# A nanobody against the archaeal protein CBNPKNJC_00002

A glutamate sits in a loop between strand residues of the target, where the starting nanobody meets it with hydrogen bonds from CDR2. The target is the archaeal UPF0248 protein CBNPKNJC_00002, and the site also takes in its N-terminal helix and the loop that follows.

Target sequence: MKVREILNKVKWDERMDSDQLEVVYLHRGAPDDLKKIYGREIVNIGTSFLSLKAEGAEIPYHRIVKILYEGEVLFERKK

Starting nanobody: EVQLVESGGGLVQAGGSLRLSCVASGITRISVLMAWYRQPPGNERDWVATITSRSTKYADSVKGRFTVSRDNAKNTLYLQMNSLEPEDTATYYCWDAGRAIWGQGTLVTVSS

Structure prediction before any mutation:
Amino acid sequence: MKVREILNKVKWDERMDSDQLEVVYLHRGAPDDLKKIYGREIVNIGTSFLSLKAEGAEIPYHRIVKILYEGEVLFERKK
Amino acid sequence: EVQLVESGGGLVQAGGSLRLSCVASGITRISVLMAWYRQPPGNERDWVATITSRSTKYADSVKGRFTVSRDNAKNTLYLQMNSLEPEDTATYYCWDAGRAIWGQGTLVTVSS
Repeated sequence: MKVREILNKVKWDERMDSDQLEVVYLHRGAPDDLKKIYGREIVNIGTSFLSLKAEGAEIPYHRIVKILYEGEVLFERKK
Repeated sequence: EVQLVESGGGLVQAGGSLRLSCVASGITRISVLMAWYRQPPGNERDWVATITSRSTKYADSVKGRFTVSRDNAKNTLYLQMNSLEPEDTATYYCWDAGRAIWGQGTLVTVSS
């Protein structure tokens, strides 16, 4: 999974600023049905989903639509 | 199909210099986050350098000797390697973070 590979390389790289890593995902009910989290909120990058510090929150990789680093688009799903 | 192709490797004596290139094809622009890694013979792939939109970062073992740069108009990532040492001998790979792809590698051999 392309998204999982990107996140593993960037999130766990101690040389990266996890506050500069942003992940945007589909979340029904949020403004424009999108929600944003920062790298520091990620506690695990699993096989099928991303686990967040918020208890029980898990995001399947297919819901991730954009990844940014230092405010610049690193990854965006093509429509 | 998107591909990264490294070039510029070869045999060089210690103290010498090489400039590696990583040319991307099948895309209009390389990602804002690109990196160089290297794999010494019989060892795992080690991080060398990363370039982002705002910064460059280097492994301690190459700091001051290697410089990463990019030319977005040419879809090319560069690694300038100066003051080469035998321990720099490795296959060098570029990595495009936004696409999660690796190049095929270019071999650098540094002899004493």

Every structure here is predicted, and every outcome comes from comparing modelled interfaces rather than from measurement. Numbering runs sequentially along each chain and follows no antibody scheme.

## CDR3 and CDR1 against the helix and strands

Round 1 makes the edit A97Y in CDR3, where Ala97 only grazes the target's Ile6 and Leu74. The edit is predicted to improve binding, and this design becomes the incumbent. Tyr97 lies against target Lys9, Val10 and Met16, although the binder's Trp102 leaves Lys9. The ring probably covers nonpolar surface that a methyl group cannot reach.

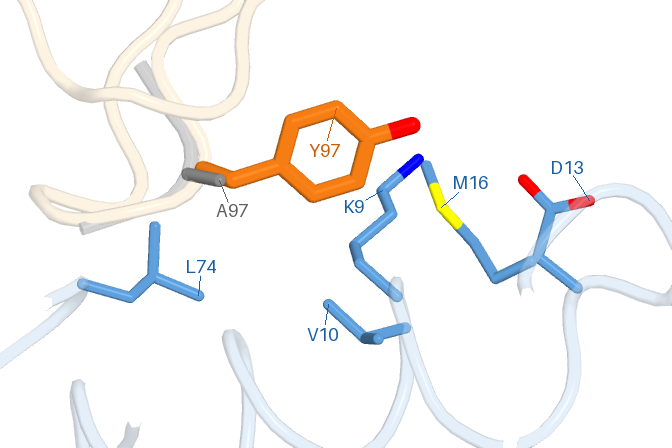
A97Y, with the old side chain in gray, the new one in orange, and target Lys9, Val10, Asp13, Met16 and Leu74 in blue. In every panel, a dashed line is a polar contact in that particular model; the text follows the consensus of the predictions, so the two can differ.

Round 2 tries V32F in CDR1, where the valine rests on target Glu72 and Leu74. The calculation favors it, and it is carried forward. Phe32 keeps both partners and adds target Tyr69, while the binder's Tyr97 now reaches Leu74. The larger side chain seems to bridge the strand residues more fully.

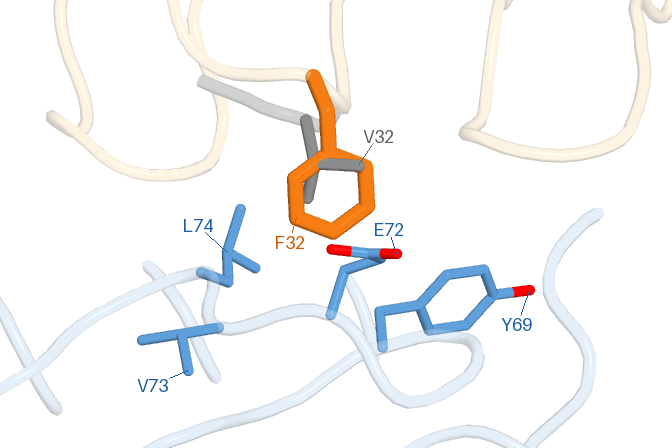
V32F beside target Tyr69, Glu72, Val73 and Leu74.

In round 3, Y97V replaces the ring that touches target Lys9, Val10, Met16 and Leu74. This is computed to be strongly unfavorable, so Tyr97 stays. No reliable binding arrangement emerges, leaving only the inference that valine, though hydrophobic, is too short for this patch.

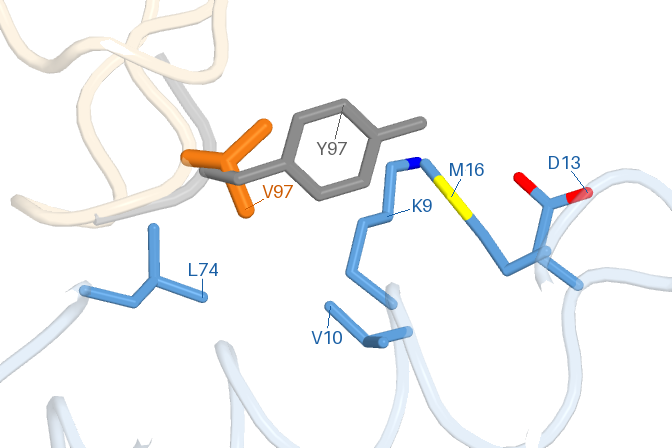
Y97V with target Lys9, Val10, Met16 and Leu74.

## CDR2 at the glutamate loop

Round 4 tests R54F. Arg54 lies along target Glu70, the loop glutamate, and makes hydrogen bonds with it that involve the backbone. The edit is predicted to impair binding greatly and is dropped. Phe54 still touches Glu70 but without those bonds, and the binder's Ser53 switches its bonding from Glu70 to target Glu72. Packing alone apparently cannot replace the polar network.

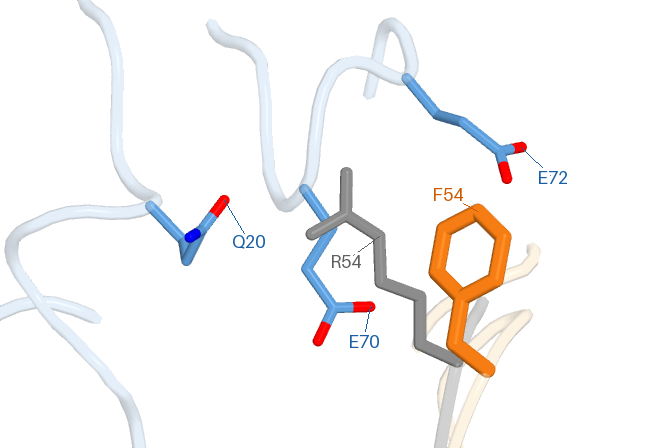
R54F near target Gln20, Glu70 and Glu72.

## Around the target's Leu74

Round 5 brings F32W, enlarging the ring that sits on target Tyr69, Glu72 and Leu74. It is disfavored by the calculation, and Phe32 remains. Tryptophan keeps those contacts, touches target Val73 and bonds to its backbone, yet the binder's Thr52 loses Tyr69. The extra bulk may disturb neighboring CDR2 more than the new contacts repay.

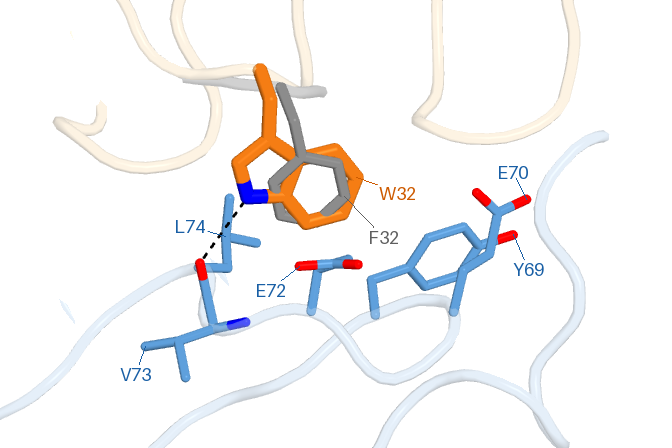
F32W against target Tyr69, Glu72, Val73 and Leu74.

G98L, in round 6, adds a side chain to a CDR3 glycine that just brushes target Lys2, Ile6, Leu74 and Phe75. The calculation strongly disfavors it, and the incumbent stands. The nanobody can no longer be placed with confidence. Perhaps leucine has no room, or the loop needs glycine's backbone freedom.

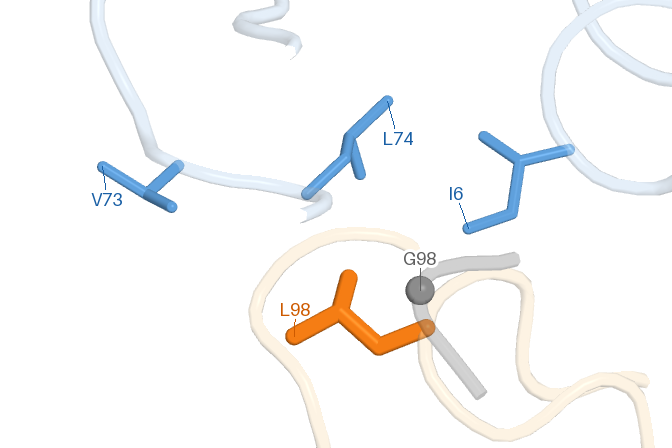
G98L with target Ile6, Val73 and Leu74.

Round 7 makes L33Y in CDR1, where leucine nestles among target Met16, Tyr69 and Leu74. Binding is predicted to be severely impaired, so Leu33 is retained. The tyrosine trades Met16 for target Val10, and the binder's Ser53 and Arg54 lose hydrogen bonds to Glu70. A longer, polar-tipped side chain here probably nudges CDR2 out of register.

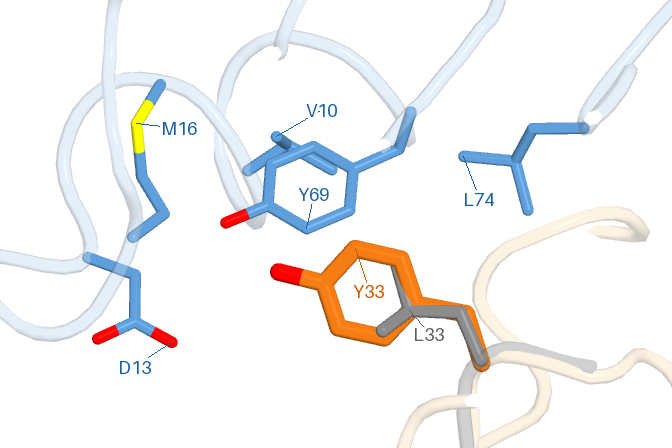
L33Y among target Val10, Met16, Tyr69 and Leu74.

## The helix face and the glutamate loop

Round 8 tries Y97N, again replacing the ring on target Lys9, Val10, Met16 and Leu74. The edit is computed to be highly unfavorable and is discarded. As with valine, the model finds no convincing complex. Alanine, valine and asparagine all trail tyrosine, which suggests that the position needs a large side chain, perhaps specifically an aromatic one.

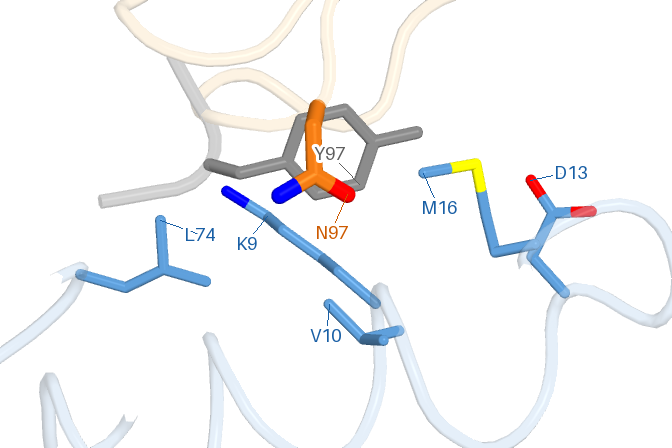
Y97N with target Lys9, Val10, Asp13 and Met16.

Round 9 makes W95L in CDR3, where the tryptophan leans on target Lys9. The calculation strongly favors this edit, and it joins the incumbent. Leu95 still touches Lys9, and the changes lie elsewhere. The binder's Tyr37 gains a hydrogen bond to target Arg15, its Arg99 a backbone hydrogen bond to target Lys2, and its Ala100 a contact with target Ile6, while Tyr97 lets go of Leu74. Removing bulk probably lets the nanobody settle better against the helix.

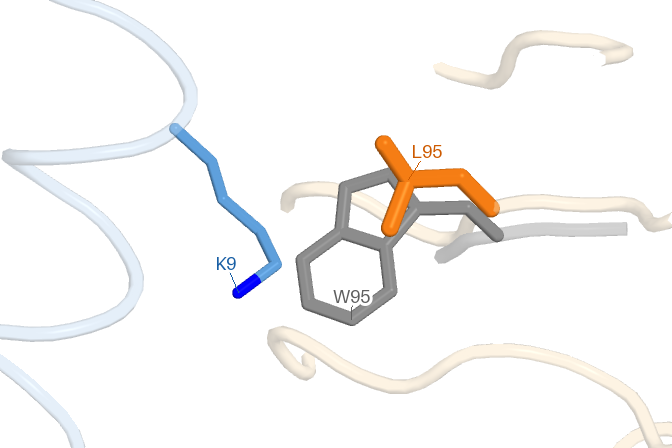
W95L beside target Lys9.

In round 10, S53N alters the CDR2 serine that bonds to target Glu70 through both backbone and side chain. It is predicted to impair binding, and Ser53 stays. Asn53 merely skims target Glu72, the binder's Arg54 loses a backbone bond to Glu70, and its Lys57 leaves target Arg15. The short hydroxyl seems to fit a geometry that the longer amide cannot.

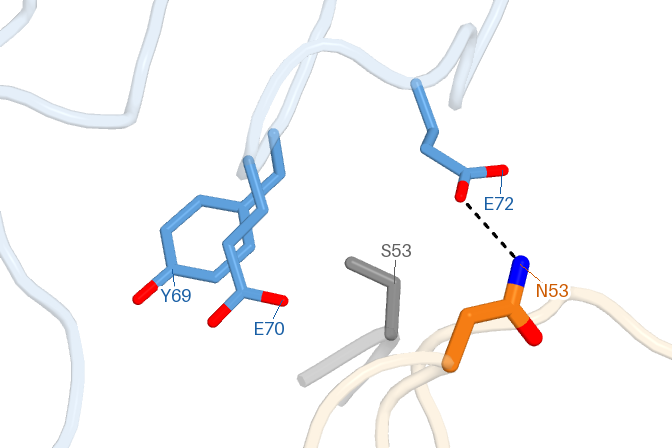
S53N near target Tyr69, Glu70 and Glu72.

Round 11 tests L95Y on the leucine that contacts target Lys9. This is computed to be unfavorable, so the incumbent keeps Leu95. Tyrosine also touches Lys9, but the binder's Tyr37 and Arg99 lose their bonds to the target, while its Tyr97 regains Leu74. The resemblance to the tryptophan design supports the idea that a large ring here props the surfaces apart.

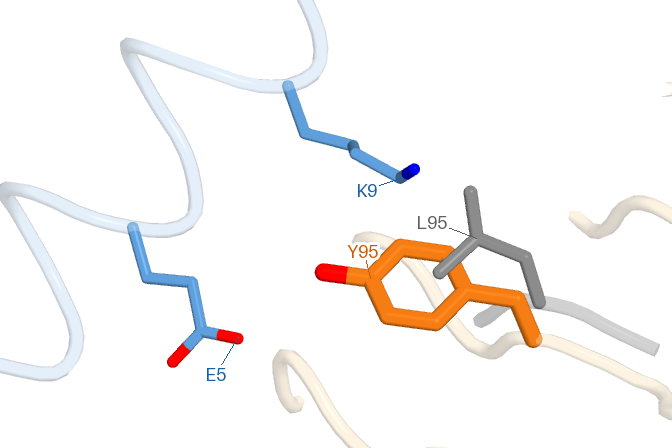
L95Y with target Glu5 and Lys9.

A100V follows in round 12, at a CDR3 alanine lying on target Glu5 and Ile6. The calculation disfavors it, and it is not kept. Val100 additionally reaches target Lys9, but the binder's Leu95 loses that same residue. The branched side chain may simply crowd out its neighbor.

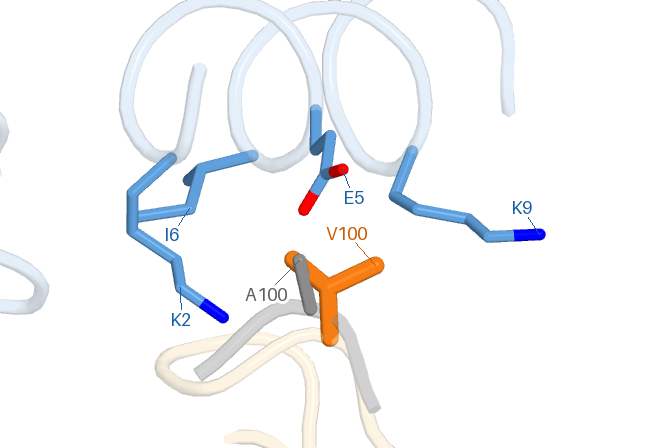
A100V against target Lys2, Glu5, Ile6 and Lys9.

## The edge of CDR2

Round 13 makes S55K, where the serine has only marginal contact with target Glu70. Predicted binding is essentially unchanged, and the incumbent stands. Lysine engages Glu70 no more closely despite its opposite charge, probably because this position faces mostly solvent.

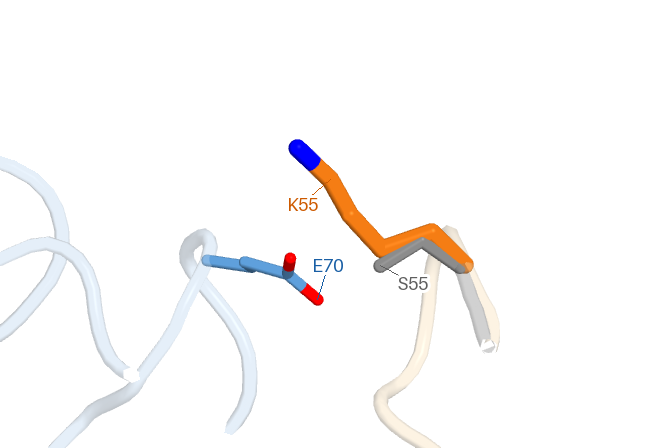
S55K near target Glu70.

Round 14 tries S55Q at the same serine on the fringe of Glu70. The calculation is indifferent, and Ser55 remains. Glutamine also hardly meets the glutamate, as would be expected of a position that contributes little.

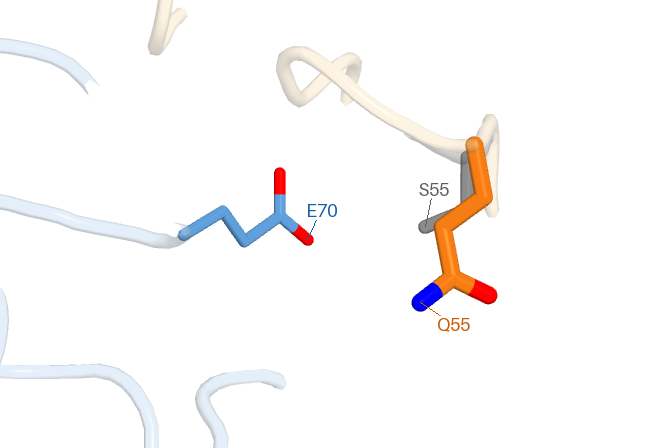
S55Q near target Glu70.

## The target's Tyr69 and Glu70

In round 15, F32S replaces the ring spanning target Tyr69, Glu72 and Leu74. The edit is strongly disfavored by the calculation and is dropped. Ser32 holds only Glu72, although the binder's Leu33 picks up target Val10. Taken with valine and tryptophan, this suggests a size optimum at phenylalanine, which covers Tyr69 and Leu74 without displacing Thr52.

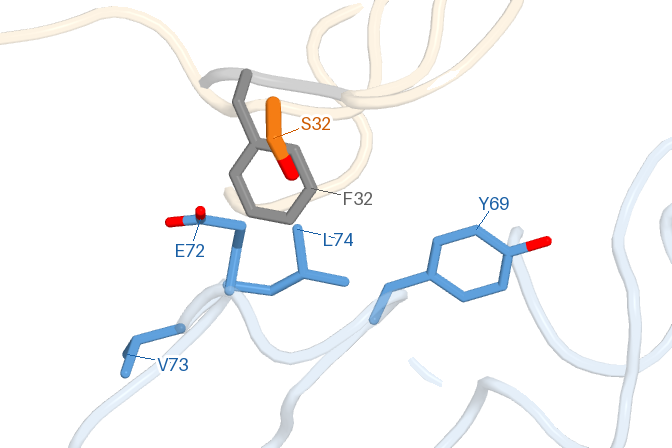
F32S with target Tyr69, Glu72, Val73 and Leu74.

Round 16 tests T52W in CDR2, where threonine touches target Tyr69 and hydrogen-bonds to Glu70. It is predicted to impair binding severely, so Thr52 stays. With no dependable model of the complex, there are no new contacts to inspect. An indole is plausibly too large here, and it also removes the bonding hydroxyl.

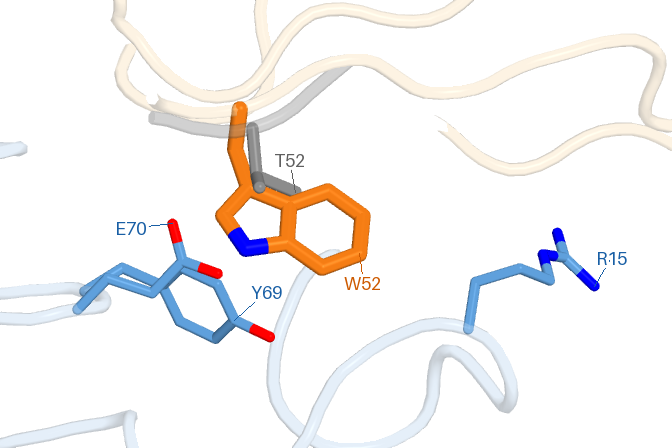
T52W laid onto the earlier design's pose, with target Arg15, Tyr69 and Glu70.

Round 17 makes R54N, replacing the arginine that lies along target Glu70 and bonds to it. This is computed to be very unfavorable, and Arg54 is retained. Asn54 scarcely reaches Glu70, the binder's Ser53 again shifts to Glu72, and its Thr52 loses Tyr69. Since neither an aromatic nor a short polar residue substitutes, arginine probably serves through its reach and hydrogen bonding together, perhaps helped by its charge.

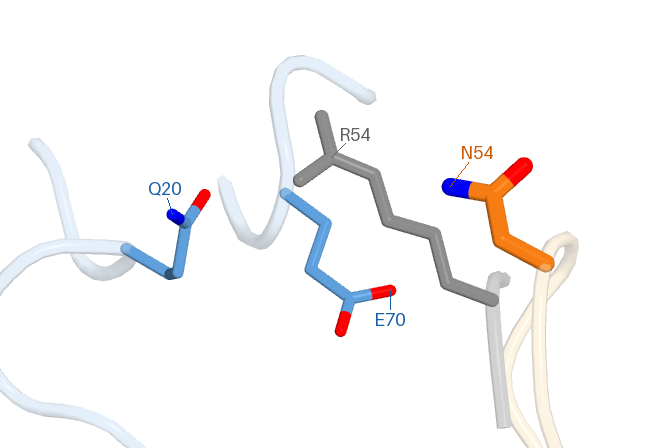
R54N near target Gln20 and Glu70.

## The whole interface

The best design carries V32F, W95L and A97Y. It is predicted to bind far better than the starting nanobody, and its interface is modelled with confidence.

Final nanobody: EVQLVESGGGLVQAGGSLRLSCVASGITRISFLMAWYRQPPGNERDWVATITSRSTKYADSVKGRFTVSRDNAKNTLYLQMNSLEPEDTATYYCLDYGRAIWGQGTLVTVSS

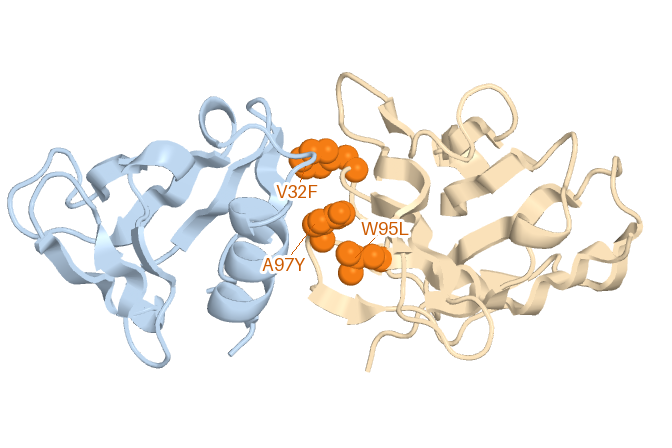
The final complex, with the target in pale blue, the binder in pale orange, and the side chains changed by V32F, W95L and A97Y as orange spheres.

The predictions favor a binder that covers the target's nonpolar surface with well-sized side chains. Phe32 and Leu33 sit over target Tyr69 and Leu74, while the large ring of Tyr97 covers target Lys9, Val10 and Met16 and, in the final model, bonds to Asp13. Along the helix, the calculation prefers modest bulk at the binder's Leu95, Gly98 and Ala100, an arrangement in which framework Tyr37 reaches target Arg15.

At target Glu70, the predictions favor the polar set of Thr52, Ser53 and Arg54, while binder position 55 tolerates both polar replacements tried. They disfavor shrinking binder positions 32 or 97, placing large rings at 33, 52 or 95, enlarging 98 or 100, and going beyond phenylalanine at 32. Every edit seen to strip CDR2's hydrogen bonds from Glu70 is also predicted to weaken binding.